# A helical minibinder against an archaeal inorganic diphosphatase

The target is an archaeal inorganic diphosphatase: MKIVIETPKYSFFKYNKTEKGYEIAFFSPLPTIFNYGFIEGTKSPDGMEEDAVVLGPRLLQGSILEREKFDGVVKFLDDSVRDDKKIVYINGFRSPFLLSLYFRLYALFKVFLYAFKKRKIAKCKFEGIIFE

The starting design is an 89-residue minibinder: NEEEEEEAMMEEMLYNLGLGFVPQTLARRGVSPDQIDERQIRAKARKYARAAAEIRRAGGEDVDEEVDALLEDFVRAMKRIVREILRSQ

The two are predicted to dock like this:
């Protein structure tokens, strides 16, 4: 599987790769504590490629990682839609607890964002991490 | 040490979440973010990060429920900061 990094570790802006390059999807007060991207050639229920959480040193936007398997899954709902994220380890990851806390806070932020930007009560929920 | 780094990261995440929540809520009521004492948000973030670290160290079967309750308390603390500022207007 080929993973493309869209949002480097410690970013305040979430990026999406488009035909024109990397564009800002939104600002988040929670800087990522991991590299974030997508798995090429996959499809999730939201119509986009599956998300990948890459644990290790900071990678540059546009970096490509090839892996034969993933190391875990973040179970997540975004506005009631399944939006699970594959976990890949490189090295240096120290805290499953911290990763869980991040996604709990991220879910709270997403609910807030839907309420304040779109005037919508949305179900966003961290449902756990499964390690393989 | 790894536990200290983990707690510091938790504090920063909570602090940044509070800095996202409080100013936006006040702005919706027409209140300037200049009314915010960011030190109050930092103090709460530090308190709740320490509490989260204690839950982690204990490592019980109820960790998920305890963390959920802790985060609900943090959100309530942020709402209290907003209410106090609004009342002083």
């Amino acid at each position: 599987m080929k993973i493309v990094i869209e949002t480097p570790k410690y970013s305040f802006f979430k990026y999406n790769k488009t035909e024109k390059g990397y564009e800002i999807a939104f600002f988040s007060p929670l800087p990522t504590i991991f590299n974030y991207g997508f798995i090429e050639g996959t499809k999730s229920p939201d119509g986009m490629e599956e998300d990948a959480v890459v644990l290790g040193p900071r990678l540059l936007q546009g970096s490509i990682l090839e892996r034969e398997k993933f190391d875990g899954v973040v179970k997540f709902l975004d506005d009631s839609v399944r939006d699970d994220k594959k976990i890949v380890y490189i090295n240096g990851f120290r805290s499953p607890f911290l990763l869980s806390l991040y996604f709990r806070l991220y879910a709270l932020f997403k609910v807030f964002l839907y309420a304040f930007k779109k005037r919508k009560i949305a179900k966003c929920k961290f449902e756990g991490i499964i390690f393989e | 040490n790894e536990e200290e780094e983990e707690e510091a990261m938790m504090e920063e995440m909570l602090y940044n979440l509070g800095l996202g929540f409080v100013p936006q809520t006040l702005a919706r009521r027409g209140v300037s973010p200049d009314q915010i004492d960011e030190r109050q948000i930092r103090a709460k973030a530090r308190k709740y990060a320490r509490a989260a670290a204690e839950i982690r160290r204990a490592g019980g079967e109820d960790v998920d429920e305890e963390v959920d309750a802790l985060l609900e308390d943090f959100v309530r603390a942020m709402k209290r900061i907003v209410r106090e500022i609004l009342r002083s207007q």

All structures and binding effects described here are predicted by computation, and none has been measured.

The binder's first helix lies along a largely hydrophobic target helix running from Phe97 to Phe116. Its second helix reaches target Phe97, and its third supplies Leu71 and the salt bridges from Asp64 and Asp68 to target Arg104. Each variant is compared with the parent, the best design so far. Replacements are always in the binder.

## Around target Phe93, Ser95 and Phe97

Arg56Asp changes a second-helix residue that rests against target Phe97. Predicted binding is greatly improved, and this variant becomes the parent. Asp56 still touches Phe97, while binder Leu17 gains target Leu105 and binder Val67 gains target Arg104. Removing a long, positive side chain near target Arg94 may relieve crowding or repulsion.

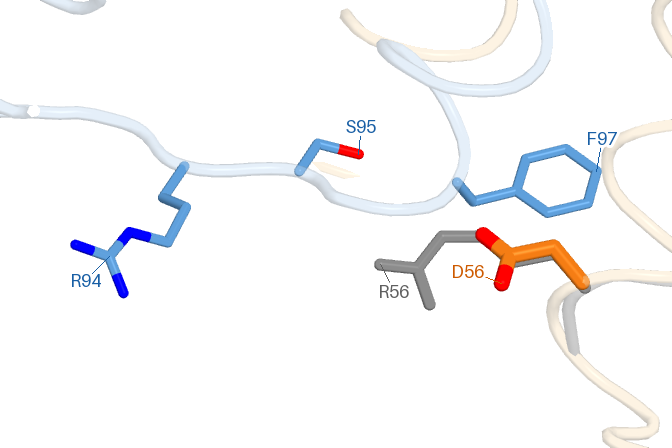
Arg56Asp beside target Arg94, Ser95 and Phe97, with the old side chain gray, the new one orange and target residues blue. Throughout, dashed lines are the polar contacts of just the one model drawn; a bond that most other predictions lack is treated as absent in the text.

Glu6Lys + Arg28His + Val63Leu alters residues that respectively hydrogen-bond to target Ser95, touch Phe116 and touch Phe97. Predicted binding is reduced. His28 and Leu63 keep those partners, but Lys6 meets Ser95 without a hydrogen bond. That loss is a plausible cause, though not an isolated one.

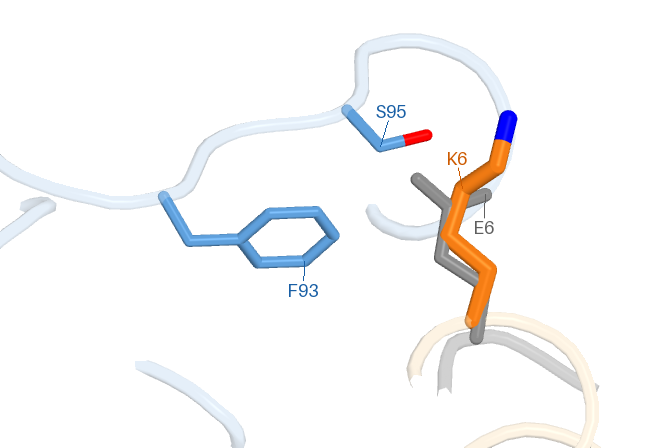
Glu6Lys with target Phe93 and Ser95.

Glu5Leu replaces a first-helix residue with no lasting target contact. The result is greatly reduced predicted binding. Leu5 finds no partner either, and binder Leu17 loses target Leu105. The contacts do little to explain so large an effect.

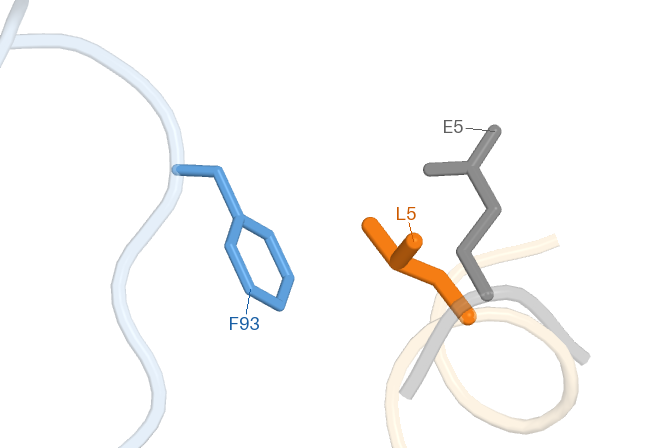
Glu5Leu near target Phe93.

## Along the first helix, from target Phe93 to Phe116

In Glu2Ser + Phe21Ile, the original residues touch target Phe93 and Phe112, respectively. Predicted binding is essentially unchanged, so the parent stays. Ser2 lets go of Phe93, while Ile21 still reaches Phe112, suggesting that this contact needs no aromatic ring.

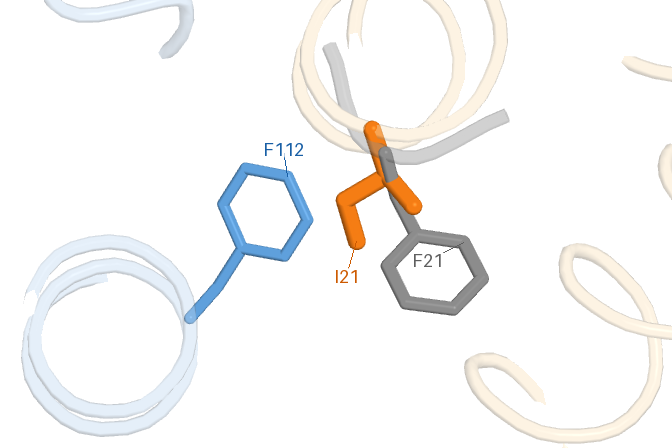
Phe21Ile with target Phe112.

Glu2Arg + Thr25Val + Asp56His changes residues that touch target Phe93, graze Phe112 and touch Phe97, in that order. Again predicted binding is about the same, and the parent stays. Each new residue keeps its partner, although binder Ala52 and Val63 lose Phe97. A negative charge at position 56 may therefore be dispensable, unless the other replacements compensate.

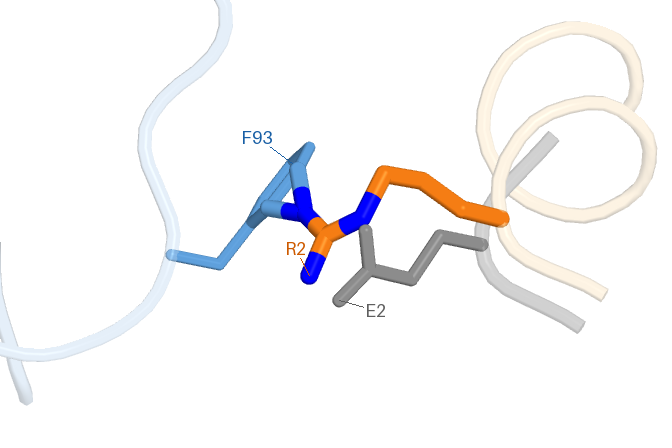
Glu2Arg with target Phe93.

Phe21Met + Gln24Met acts where both binder residues meet target Phe112 and Gln24 also meets Phe116. Predicted binding is improved, and both replacements carry forward. The methionines keep these contacts, and binder Arg28 gains a hydrogen bond to the Phe116 backbone. Flexible, nonpolar side chains probably fit these rings well, though their separate shares are unknown.

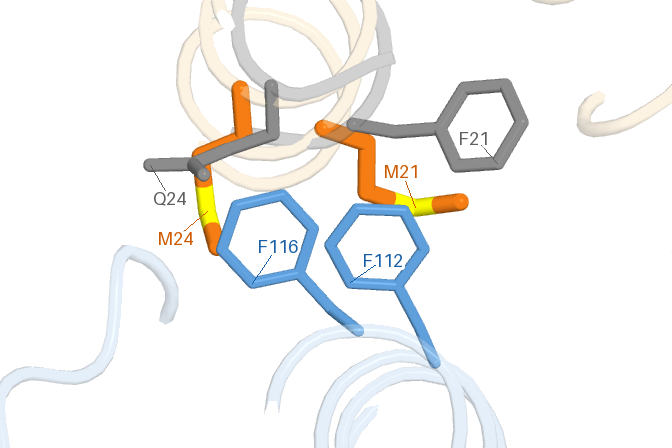
Phe21Met and Gln24Met with target Phe112 and Phe116.

Glu6Leu + Met13Phe replaces the hydrogen-bond partner of target Ser95 and a methionine nestled among target Leu98, Leu101, Tyr102 and Leu105. Predicted binding is greatly reduced. The binder cannot be placed reliably, so the new contacts are unknown. Leucine cannot make the side-chain hydrogen bond, and phenylalanine may fit poorly.

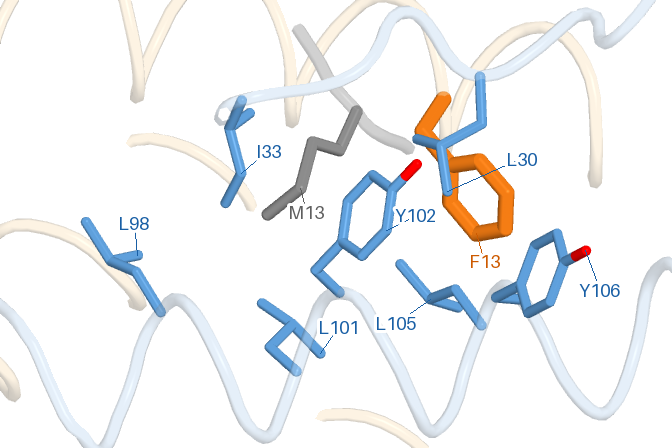
Met13Phe among target Leu30, Ile33, Leu98, Leu101, Tyr102, Leu105 and Tyr106.

Gly20Leu + Arg28Tyr changes a glycine that grazes target Pro29 and the arginine that bonds to the target's Phe116 backbone, close to the like-charged Arg119. This pair leaves predicted binding greatly reduced. Leu20 reaches target Pro29 and Phe109, while Tyr28 leaves Phe116 and hydrogen-bonds to Arg119. Added bulk at position 20 or the lost backbone bond may outweigh the new contacts.

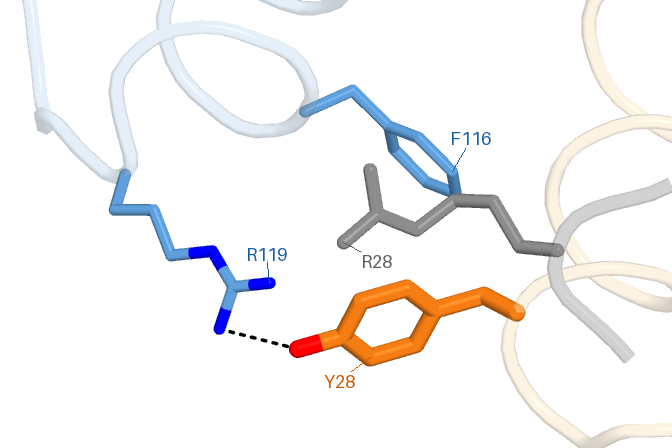
Arg28Tyr with target Phe116 and Arg119.

## Across the three helices

Glu6Gln + Asp56Leu replaces acidic residues that contact target Ser95 and Phe97, respectively. Predicted binding is greatly reduced, and no trustworthy arrangement of the complex emerges. Glutamine can still hydrogen-bond, so lost negative charge near target Arg94 may matter, as may leucine's shape.

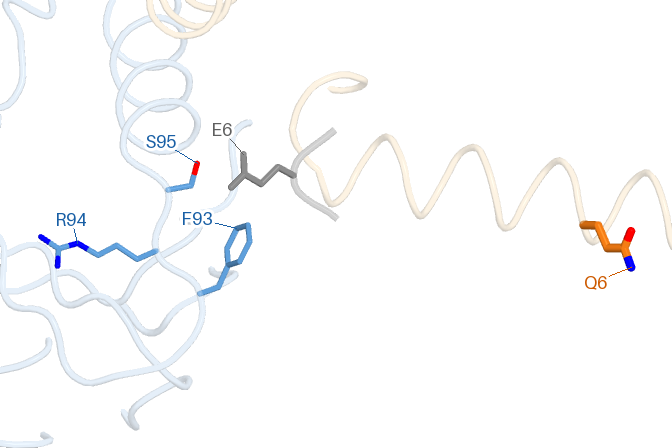
Glu6Gln, laid onto the parent's pose, with target Phe93, Arg94 and Ser95.

Met10Leu + Leu14Val + Leu71Gln alters the hydrophobic center. Met10 touches target Phe97, Leu98 and Leu101; Leu14 touches Leu105; and Leu71 spans Leu101, Arg104, Leu105 and Leu108. Here predicted binding is greatly reduced. Val14 keeps its partner, but Leu10 loses Phe97, Gln71 retains only Leu108, and binder Met13 loses Leu98 and Leu101. A polar amide probably suits this oily patch poorly, although any of the replacements could contribute.

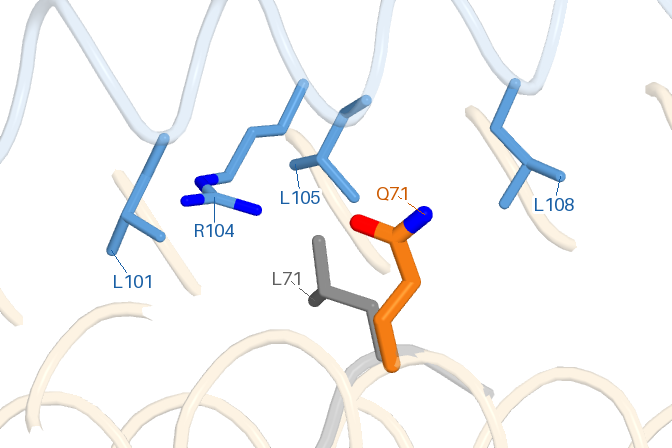
Leu71Gln with target Leu101, Arg104, Leu105 and Leu108.

Arg28Glu + Asp56Tyr changes the residues beside target Phe116 and Phe97. For this variant, predicted binding is greatly reduced. Both contacts persist, but Glu28 lacks the backbone hydrogen bond, and binder Ala52 and Val67 lose Phe97. The missing bond or a bulky tyrosine may cost more than is gained by ending the repulsion with target Arg119.

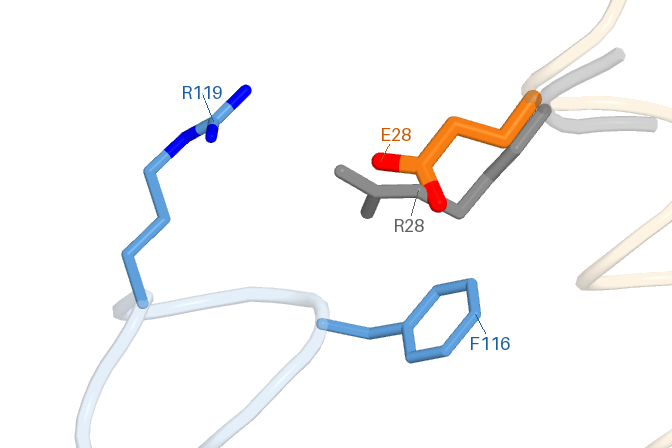
Arg28Glu with target Phe116 and Arg119.

## The first helix and the neighboring target loops

Asn16His replaces a residue lying against target Phe12 and Pro31. Predicted binding is effectively unchanged, and the parent is kept. His16 has the same partners, suggesting that either polar side chain fits this edge.

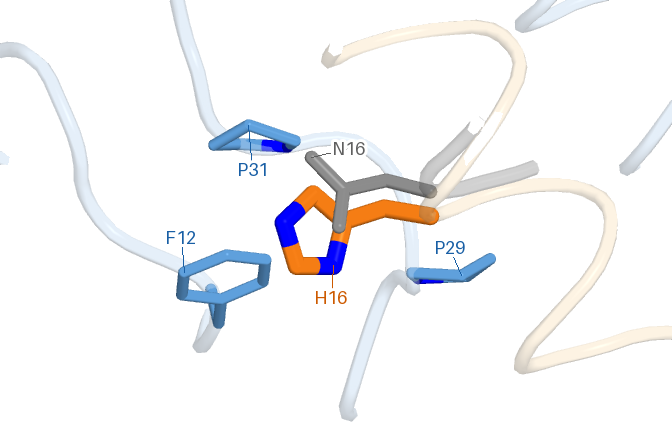
Asn16His with target Phe12, Pro29 and Pro31.

Glu5Leu is now tried on the current parent, where Glu5 still has no steady target partner. Predicted binding is greatly reduced. The binder shifts: Leu5 meets target Tyr10, and binder Met9 trades target Leu98 for Tyr10 and Phe12. Binder Met10 and Met13 lose target Phe97 and Leu98, respectively. An exposed leucine may favor a competing, poorer placement, though no such shift was noted in the earlier variant.

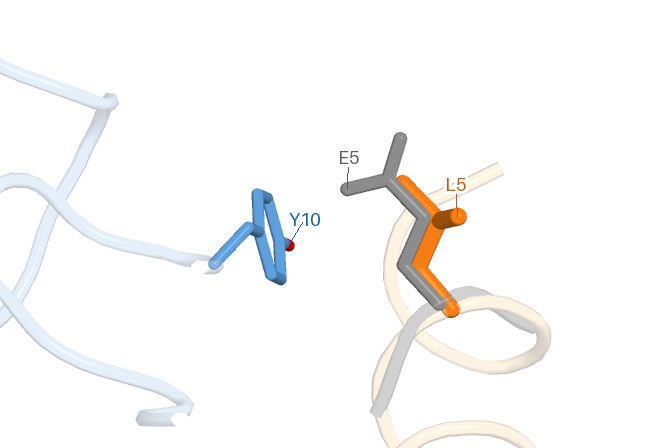
Glu5Leu with target Tyr10, the parent binder laid onto the new pose.

Met13Phe, on its own, changes the residue contacting target Leu98, Leu101, Tyr102 and Leu105. Predicted binding is reduced. Phe13 keeps these partners and adds target Ile33, so extra contact need not mean a better fit. The rigid ring probably adapts less well than methionine. The larger loss with Glu6Leu + Met13Phe suggests that Glu6Leu carried its own cost.

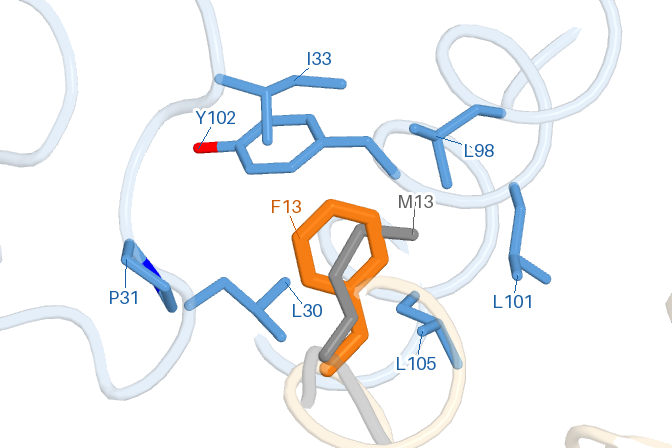
Met13Phe among target Leu30, Pro31, Ile33, Leu98, Leu101, Tyr102 and Leu105.

In Glu2Arg + Met10Ala + Gln35Ala, Met10 touches target Phe97, Leu98 and Leu101, while Glu2 and the loop residue Gln35 have no stable contact in this parent. Predicted binding is improved, giving a new parent. Arg2 reaches target Phe93, Ala10 keeps only Phe97, and Ala35 stays clear. Binder Glu6 gains Phe97 and Leu98, and binder Ala53 gains Phe97, though binder Val67 and Leu71 lose Phe97 and Leu108, respectively. Alanine may let the helices settle differently around Phe97, but no replacement can be credited alone.

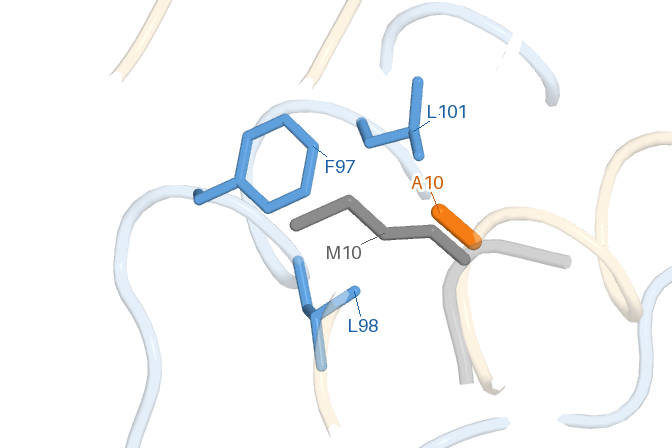
Met10Ala with target Phe97, Leu98 and Leu101.

Thr25Val + Glu38Arg changes a residue that brushes target Phe112 and Phe116 and a second-helix residue away from the interface. Predicted binding stays about level, and neither is retained. Val25 sits against Phe112, binder Met21 gains target Phe109, and Arg38 finds no partner. These peripheral gains seem to add little.

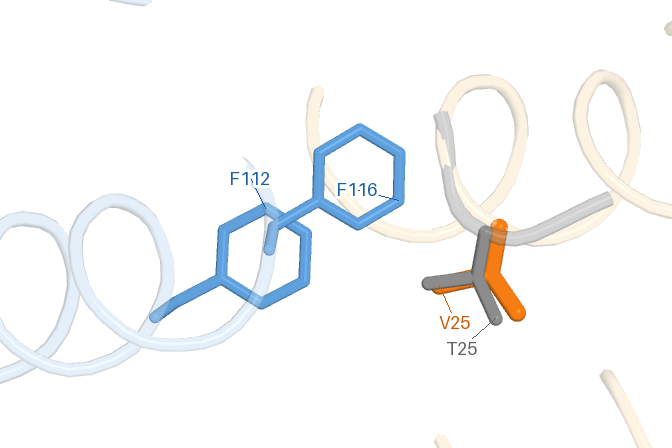
Thr25Val with target Phe112 and Phe116.

## The resulting interface

The best design carries Glu2Arg + Met10Ala + Phe21Met + Gln24Met + Gln35Ala + Arg56Asp: NREEEEEAMAEEMLYNLGLGMVPMTLARRGVSPDAIDERQIRAKARKYARAAAEIDRAGGEDVDEEVDALLEDFVRAMKRIVREILRSQ

Its predicted binding is greatly improved over the start, and its interface is modelled with confidence.

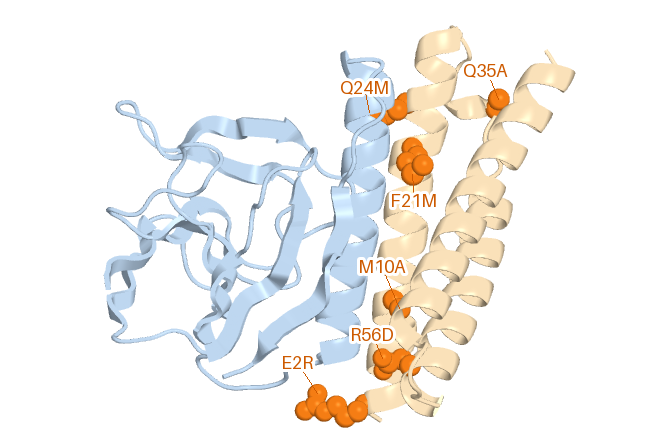
The final complex, with the target pale blue, the binder pale orange and side chains that differ from the start as orange spheres.

The predictions favor a nonpolar center, with binder Met13, Leu14, Leu17 and Leu71 covering the target helix from Leu98 to Phe109. Flexible methionine is preferred to phenylalanine at position 13, and Met21 and Met24 together suit target Phe112 and Phe116. Around target Phe97, the favored design uses small side chains, Ala10 and Asp56.

Polar contacts frame this center: binder Glu6 bonds to target Ser95, binder Arg28 bonds to the Phe116 backbone, and binder Asp64 and Asp68, never varied, pair with target Arg104. Positions 2, 16 and 25 appear more tolerant.

The predictions most directly disfavor leucine at binder position 5, phenylalanine at 13 and arginine at 56. On the weaker evidence of combined replacements, they also argue against replacing Glu6 or Arg28, putting leucine at 20, using leucine or tyrosine at 56, and making position 71 polar.